The target is an ABC transporter substrate-binding protein from Corynebacterium belfantii.

Target sequence: MRDDLKTRGEKVPAEQRPSAYVGGFLSKGHTGSRGTHGAYPPLAAIGANNVAAPAGNKAVTVDIEDLVNWNPDVVFLTASNMNMIRDDVAARPQLYDEVAAFHNGKLYSQLPYNFYGANSEIAIADAYYAGTVLAPEAFSDIDPVKKFDEITELFLGKKLYADFEAAGLTFGKVEL

Starting minibinder: GKGMMEYIMSMIKIALIYPDARGRGPESRAEARELRRMLRRLEDDPDEDVDDELADRAAYLIERIAANL

Folding the sequences together gives this model.
């Protein structure tokens, strides 16, 4: 699956790849959209242009000015921290409106995956979903829900999307 | 705070969803029963503040369940 993700991601020339950012990571407490990861594995797996790469390979909190200056085309948000994300955006509405992805509503979910020794299966599913958003032609045959069930069935012996959905953890466009 | 509640609830839910090494969920374990009680308590009172003791207890129980996945 990782080789397939890499091959699909390489179909988009580097100059044509939209810029991407992932928010909602916890670092030193509750930081909302400013908690990010410059080496976020789902984005790395598809060769995405992660604007937070200069922030390093650990979850960190960045300044809102960094996010405004990076100005990502697309933002992914962790589904487990939506209340903190909404609070952060509500506290700084004019600054977030300067970020193209927030202004244009290019906000999409990611599922939490690194709870107990790296849940590779969920990270792989997150990468496929991110691919359908960032490179829709290269991932045109991918249904994120069916792919999640294929992955969890292969790795864990059970299709788990319905259980994640019942828990409020879904792939999709985020409305703030 | 409320942001911590959402995160803790998500962690509890995922821990209770994952099948063990034999393809069984953790439903009969004492750790899982306590986590389900915590989850119900948090769902019934969305304004409840998640203090450090609750977060630490939840993380401990989740780790014990994960050690058998």
């Amino acid at each position: 699956m990782r080789d397939d993700l890499k091959t699909r991601g390489e179909k988009v020339p580097a100059e044509q790849r939209p810029s991407a950012y992932v928010g909602g990571f916890l670092s030193k407490g509750h930081t909302g959209s400013r908690g990010t990861h410059g080496a976020y594995p789902p984005l790395a797996a598809i060769g995405a242009n992660n604007v937070a790469a200069p922030a390093g390979n650990k979850a960190v909190t960045v300044d809102i000015e960094d996010l405004v200056n990076w100005n990502p085309d697309v933002v992914f948000l962790t589904a487990s921290n939506m209340n903190m994300i909404r609070d952060d955006v509500a506290a700084r509405p004019q600054l977030y409106d300067e970020v193209a992805a927030f202004h244009n509503g290019k906000l999409y979910s990611q599922l939490p995956y690194n709870f107990y020794g790296a849940n590779s299966e969920i990270a792989i599913a997150d990468a496929y979903y991110a691919g359908t958003v960032l490179a829709p032609e290269a991932f045109s045959d991918i249904d994120p829900v069916k792919k999640f069930d294929e992955i969890t069935e292969l790795f864990l012996g059970k299709k788990l999307y319905a259980d994640f959905e019942a828990a409020g953890l879904t792939f999709g466009k985020v409305e703030l | 705070g409320k942001g911590m509640m959402e995160y803790i609830m998500s962690m509890i839910k995922i821990a209770l969803i994952y099948p063990d090494a034999r393809g069984r969920g953790p439903e009969s374990r004492a750790e899982a029963r306590e986590l389900r009680r915590m989850l119900r308590r948090l769902e019934d009172d969305p304004d409840e503040d998640v203090d450090d003791e609750l977060a630490d207890r939840a993380a401990y129980l989740i780790e014990r369940i994960a050690a058998n996945l």

All structures and outcomes here are computed predictions, not laboratory measurements.

Problem: Binder M4 rests on target H30, while E63 grazes target Y116 and A66 lies against it. What does M4→R/E63→R/A66→Y do?

Solution: Predicted affinity falls. R4 finds no lasting partner, R63 leans on Y116, and Y66 reaches target N114 and A118. Contacts lost from binder E6, Y7 and K13 may outweigh the gains, which include new hydrogen bonds.

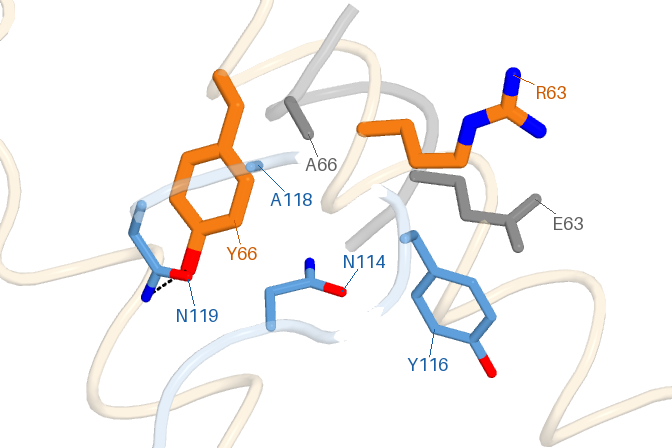
A66→Y and E63→R near target N114, Y116, A118 and N119, with old side chains gray, new ones orange and target residues blue. Here and below, any dashes link polar atoms that lie close in one sampled model; a bond that most other predictions lack is treated as absent in the text.

Problem: Binder E6 lies along target S80 to N83, hydrogen-bonding to the M82 and N83 backbone. I14 nestles among target P112, F115, F164 and L169, and M4 meets H30. How does M4→N/E6→D/I14→P fare?

Solution: The modelled interaction gets much weaker, with no reliable placement. Proline probably disrupts the first helix, and aspartate may be too short for E6's bonds.

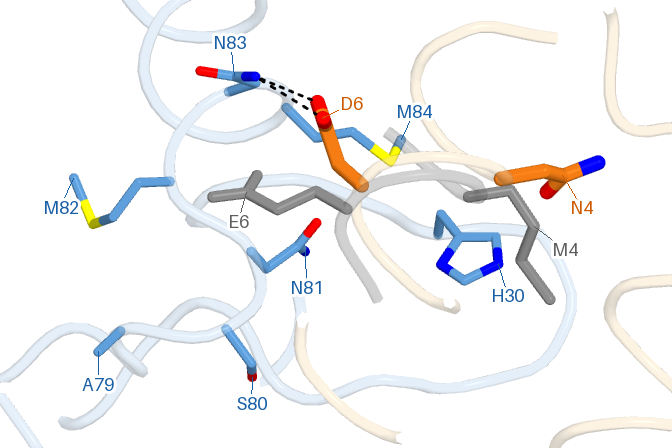
E6→D and M4→N with target H30 and A79 to M84.

Problem: Besides E6, this step changes binder I17, which sits against target L160, D163 and F164, and E63, at the edge of Y116. What follows from E6→R/I17→L/E63→A?

Solution: Predicted affinity drops sharply, and the binding mode becomes uncertain. Arginine cannot accept backbone hydrogen bonds as glutamate does, a plausible cause.

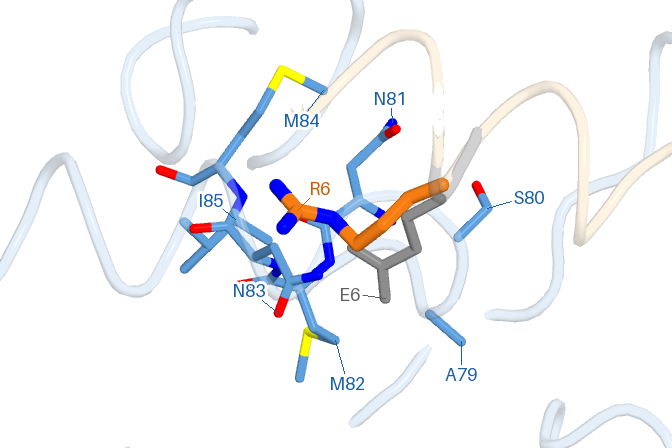
E6→R, overlaid on the baseline pose, beside target A79 to I85.

Problem: Binder A15 has no regular partner, I62 touches target Y116, and E6 holds the backbone. What about E6→M/A15→L/I62→V?

Solution: The swaps are predicted to impair binding severely, leaving no trustworthy pose. Methionine offers length without a carboxylate, suggesting that reach alone is insufficient.

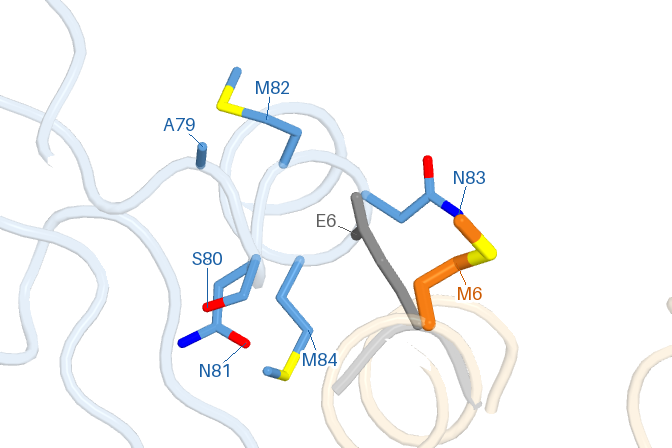
E6→M beside target A79 to M84.

Problem: Binder M4 and A66 touch target H30 and Y116 respectively, while A15 is free. Where does M4→F/A15→K/A66→E lead?

Solution: The modelled interaction gets weaker. With the docking uncertain, contacts cannot explain why.

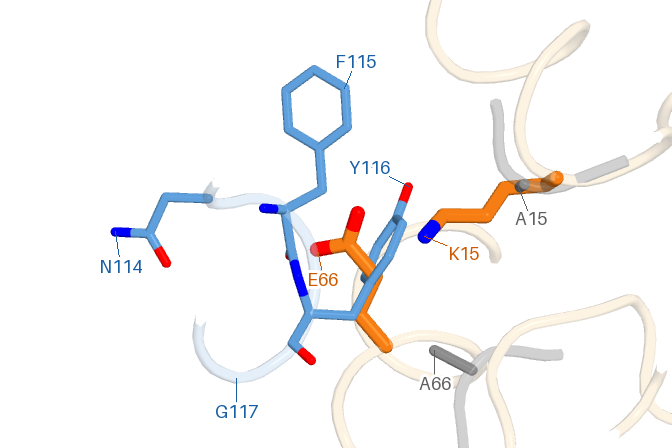
A66→E and A15→K, overlaid on the baseline pose, near target N114 to G117.

Problem: Binder A30, in the second helix, makes no target contact. What happens when it changes alongside M4 (on H30) and A66 (on Y116), in M4→R/A30→E/A66→Y?

Solution: Predicted affinity rises, and this becomes the baseline. Y66 lies against target A118 and N119 and hydrogen-bonds to N119, R4 brushes L26, and E30 touches nothing. Tyrosine's reach and polar tip probably help. Yet the first step also had R4 and Y66, so adding E30 or keeping E63 seems to matter.

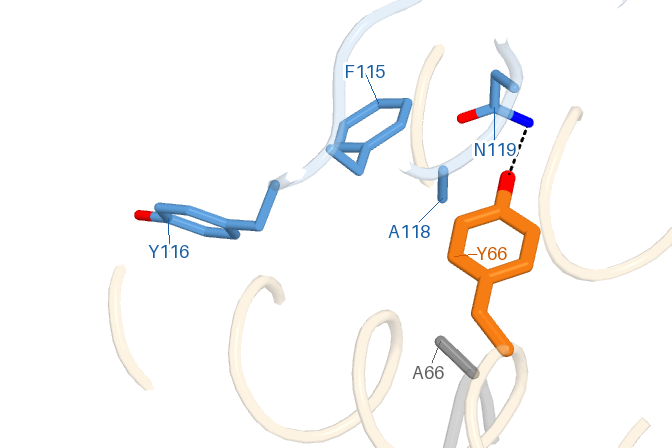
A66→Y with target F115, Y116, A118 and N119.

Problem: Binder E63 now rests on target Y116, while G1 and L54 lack partners. How does G1→S/L54→F/E63→R compare?

Solution: This combination is predicted to be harmful. R63 stays on Y116, binder A59 joins it, and S1 grazes target M84. These contacts explain no loss, though both variants with R63 have fallen behind.

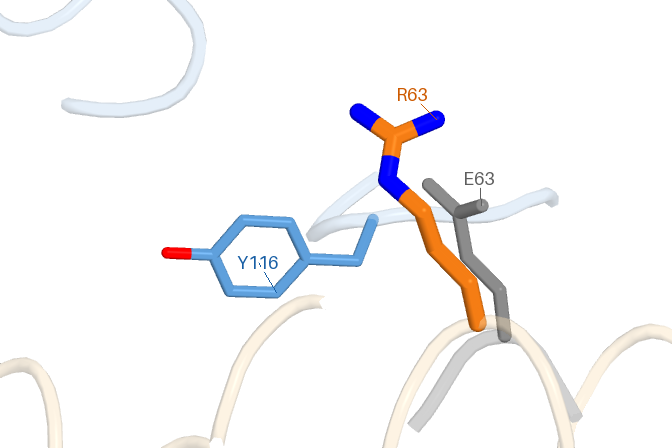
E63→R beside target Y116.

Problem: Binder I17 covers target L160, D163 and F164, E63 meets Y116, and Y66 bonds to N119. What comes of I17→N/E63→M/Y66→L?

Solution: Predicted affinity falls steeply, and no dependable pose emerges. Asparagine likely suits the greasy patch poorly, and leucine cannot make tyrosine's hydrogen bond.

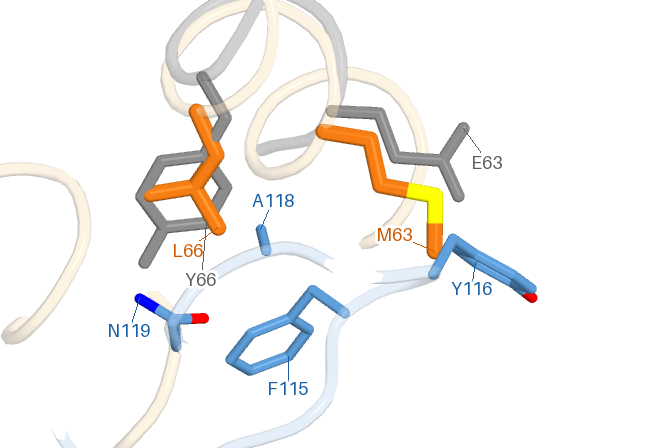
Y66→L and E63→M, overlaid on the baseline pose, near target F115, Y116, A118 and N119.

Problem: Binder I14 and I17 share target F164, and E6 grips the M82 and N83 backbone. What is the effect of E6→H/I14→W/I17→R?

Solution: The modelled interaction gets far weaker and its geometry unclear. Tryptophan may crowd the site, arginine brings charge to a largely nonpolar surface, and the carboxylate is gone.

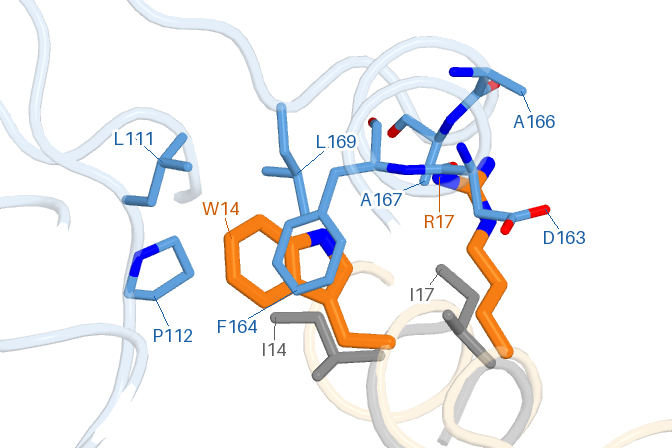
I14→W and I17→R, overlaid on the baseline pose, near target P112, D163, F164 and L169.

Problem: Binder Y18 hydrogen-bonds to target N119 and E121, with its ring against L156 and F164. K2 is free, and E6 has its backbone bonds. How does K2→N/E6→D/Y18→F do?

Solution: It is predicted to be very harmful, with no convincing placement. Phenylalanine lacks the bonding hydroxyl, but the shortened residue 6 could equally be responsible.

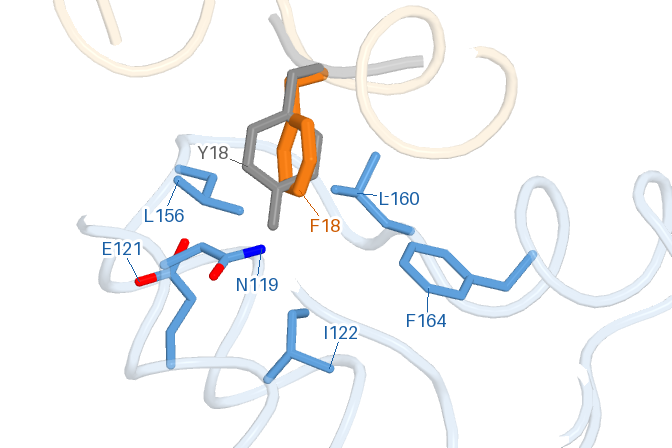
Y18→F among target N119, E121, I122, L156, L160 and F164.

Problem: Binder G3 just reaches target M84, and E6 and Y18 have the same partners as before. What does G3→L/E6→D/Y18→H bring?

Solution: Again predicted affinity falls a long way, and the pose is unresolved. Histidine is polar but shorter than tyrosine, so both anchors may fall short.

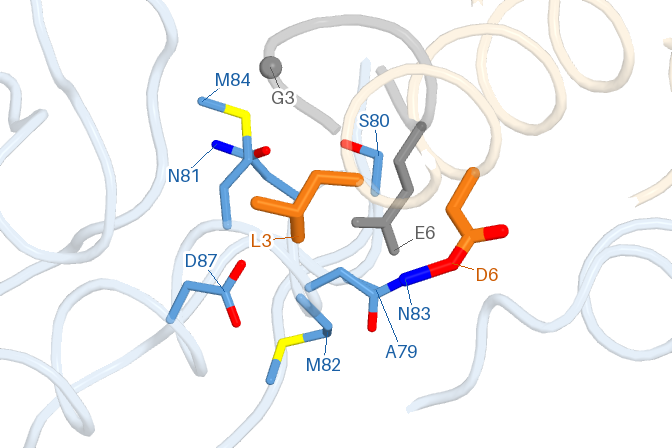
E6→D and G3→L near target A79 to M84 and D87.

Problem: Binder P19 touches target L156 and L160, whereas E53 and A59 have no lasting contacts. What should we expect from P19→Y/E53→D/A59→Y?

Solution: The modelled interaction gets much stronger, making this the baseline. None of the new side chains holds the target. Instead, binder Y18 trades its N119 hydrogen bond for close contact with N119 and L160, and binder A21 reaches target K158. Removing proline may let the helix end settle better, though no swap is tested alone.

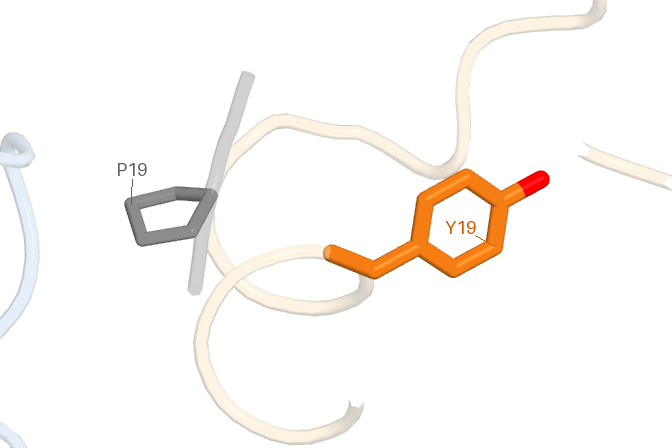
P19→Y with the two binders superimposed and no target residue close enough to draw.

Problem: Binder S10 sits on target S80 near E6's bonds, and Y18 touches target N119, E121, I122, L156, L160 and F164. What results from E6→D/S10→Q/Y18→Q?

Solution: Predicted affinity falls heavily. D6 keeps only a hydrogen bond to N83, Q10 skims its neighbours, and Q18 retains just L156. Hydrogen bonds from binder Y7 and Y66 also vanish, suggesting that the whole interface loosens.

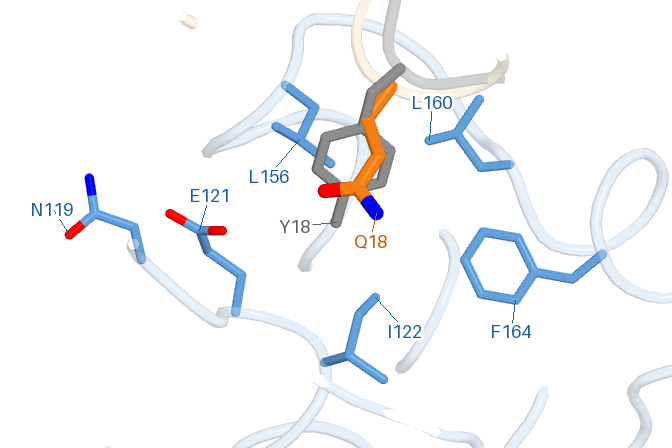
Y18→Q among target N119, E121, I122, L156, L160 and F164.

Problem: Binder G3 brushes target N81 and M84, while I14 and I17 cover the patch around F164. How does G3→T/I14→R/I17→V turn out?

Solution: These swaps are predicted to impair binding greatly, and the binder cannot be placed reliably. Burying arginine is probably costly, and valine covers less surface.

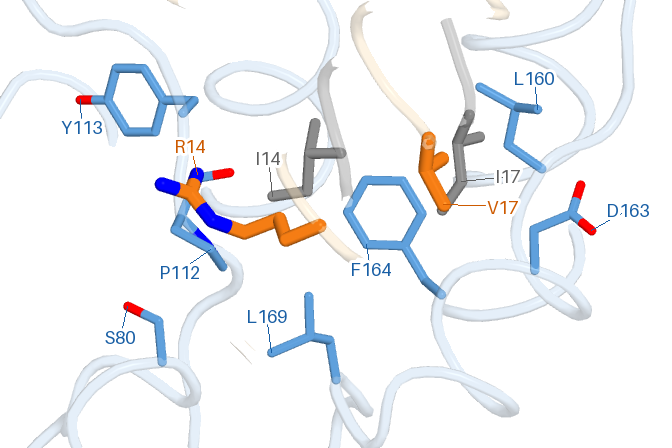
I14→R and I17→V near target P112, L160, F164 and L169.

Problem: Binder M38, E48 and D53 all lack regular target contacts. What does M38→R/E48→F/D53→E do?

Solution: The modelled interaction gets much weaker. Binder A21 loses target L160, which hardly explains so large a drop. An effect on the binder's own fold is possible.

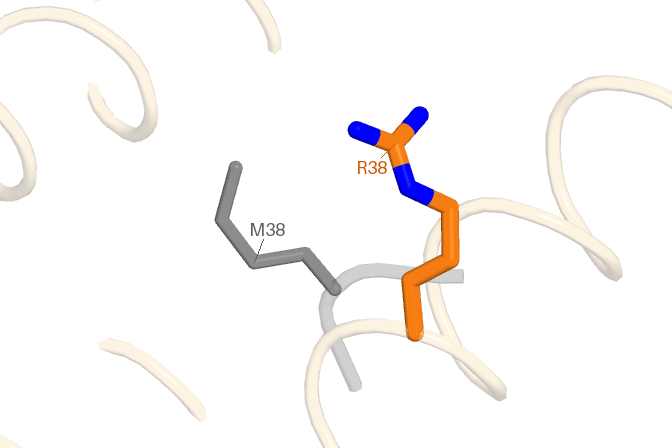
M38→R, with no target residue close enough to draw.

The best design carries M4→R/P19→Y/A30→E/E53→D/A59→Y/A66→Y. Its predicted binding is far better than the start's, and its interface is modelled with confidence.

Final sequence: GKGRMEYIMSMIKIALIYYDARGRGPESREEARELRRMLRRLEDDPDEDVDDDLADRAYYLIERIYANL

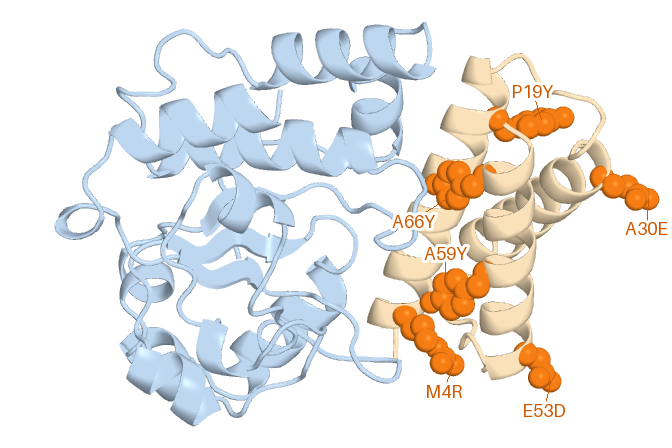
The final complex, target pale blue and binder pale orange, with changed side chains as orange spheres.

The predictions favor a first helix anchored at both ends. Binder E6 bonds to the target's M82 and N83 backbone, helped by Y7 and S10 at target S80. Binder Y18 lays its ring against target L156, L160 and F164 and bonds to E121. Between them, I14 and I17 supply medium-sized hydrophobic side chains to the patch around target F164. From the third helix, Y66 adds a hydrogen bond to target N119.

With the caution that swaps always came in groups, the predictions favor keeping glutamate at binder position 6 and tyrosine at 18, and avoiding bulky or polar replacements at 14 and 17, proline at 14 and perhaps 19, and arginine at 63. Positions away from the target also deserve care, since changing only those can bring a large predicted loss.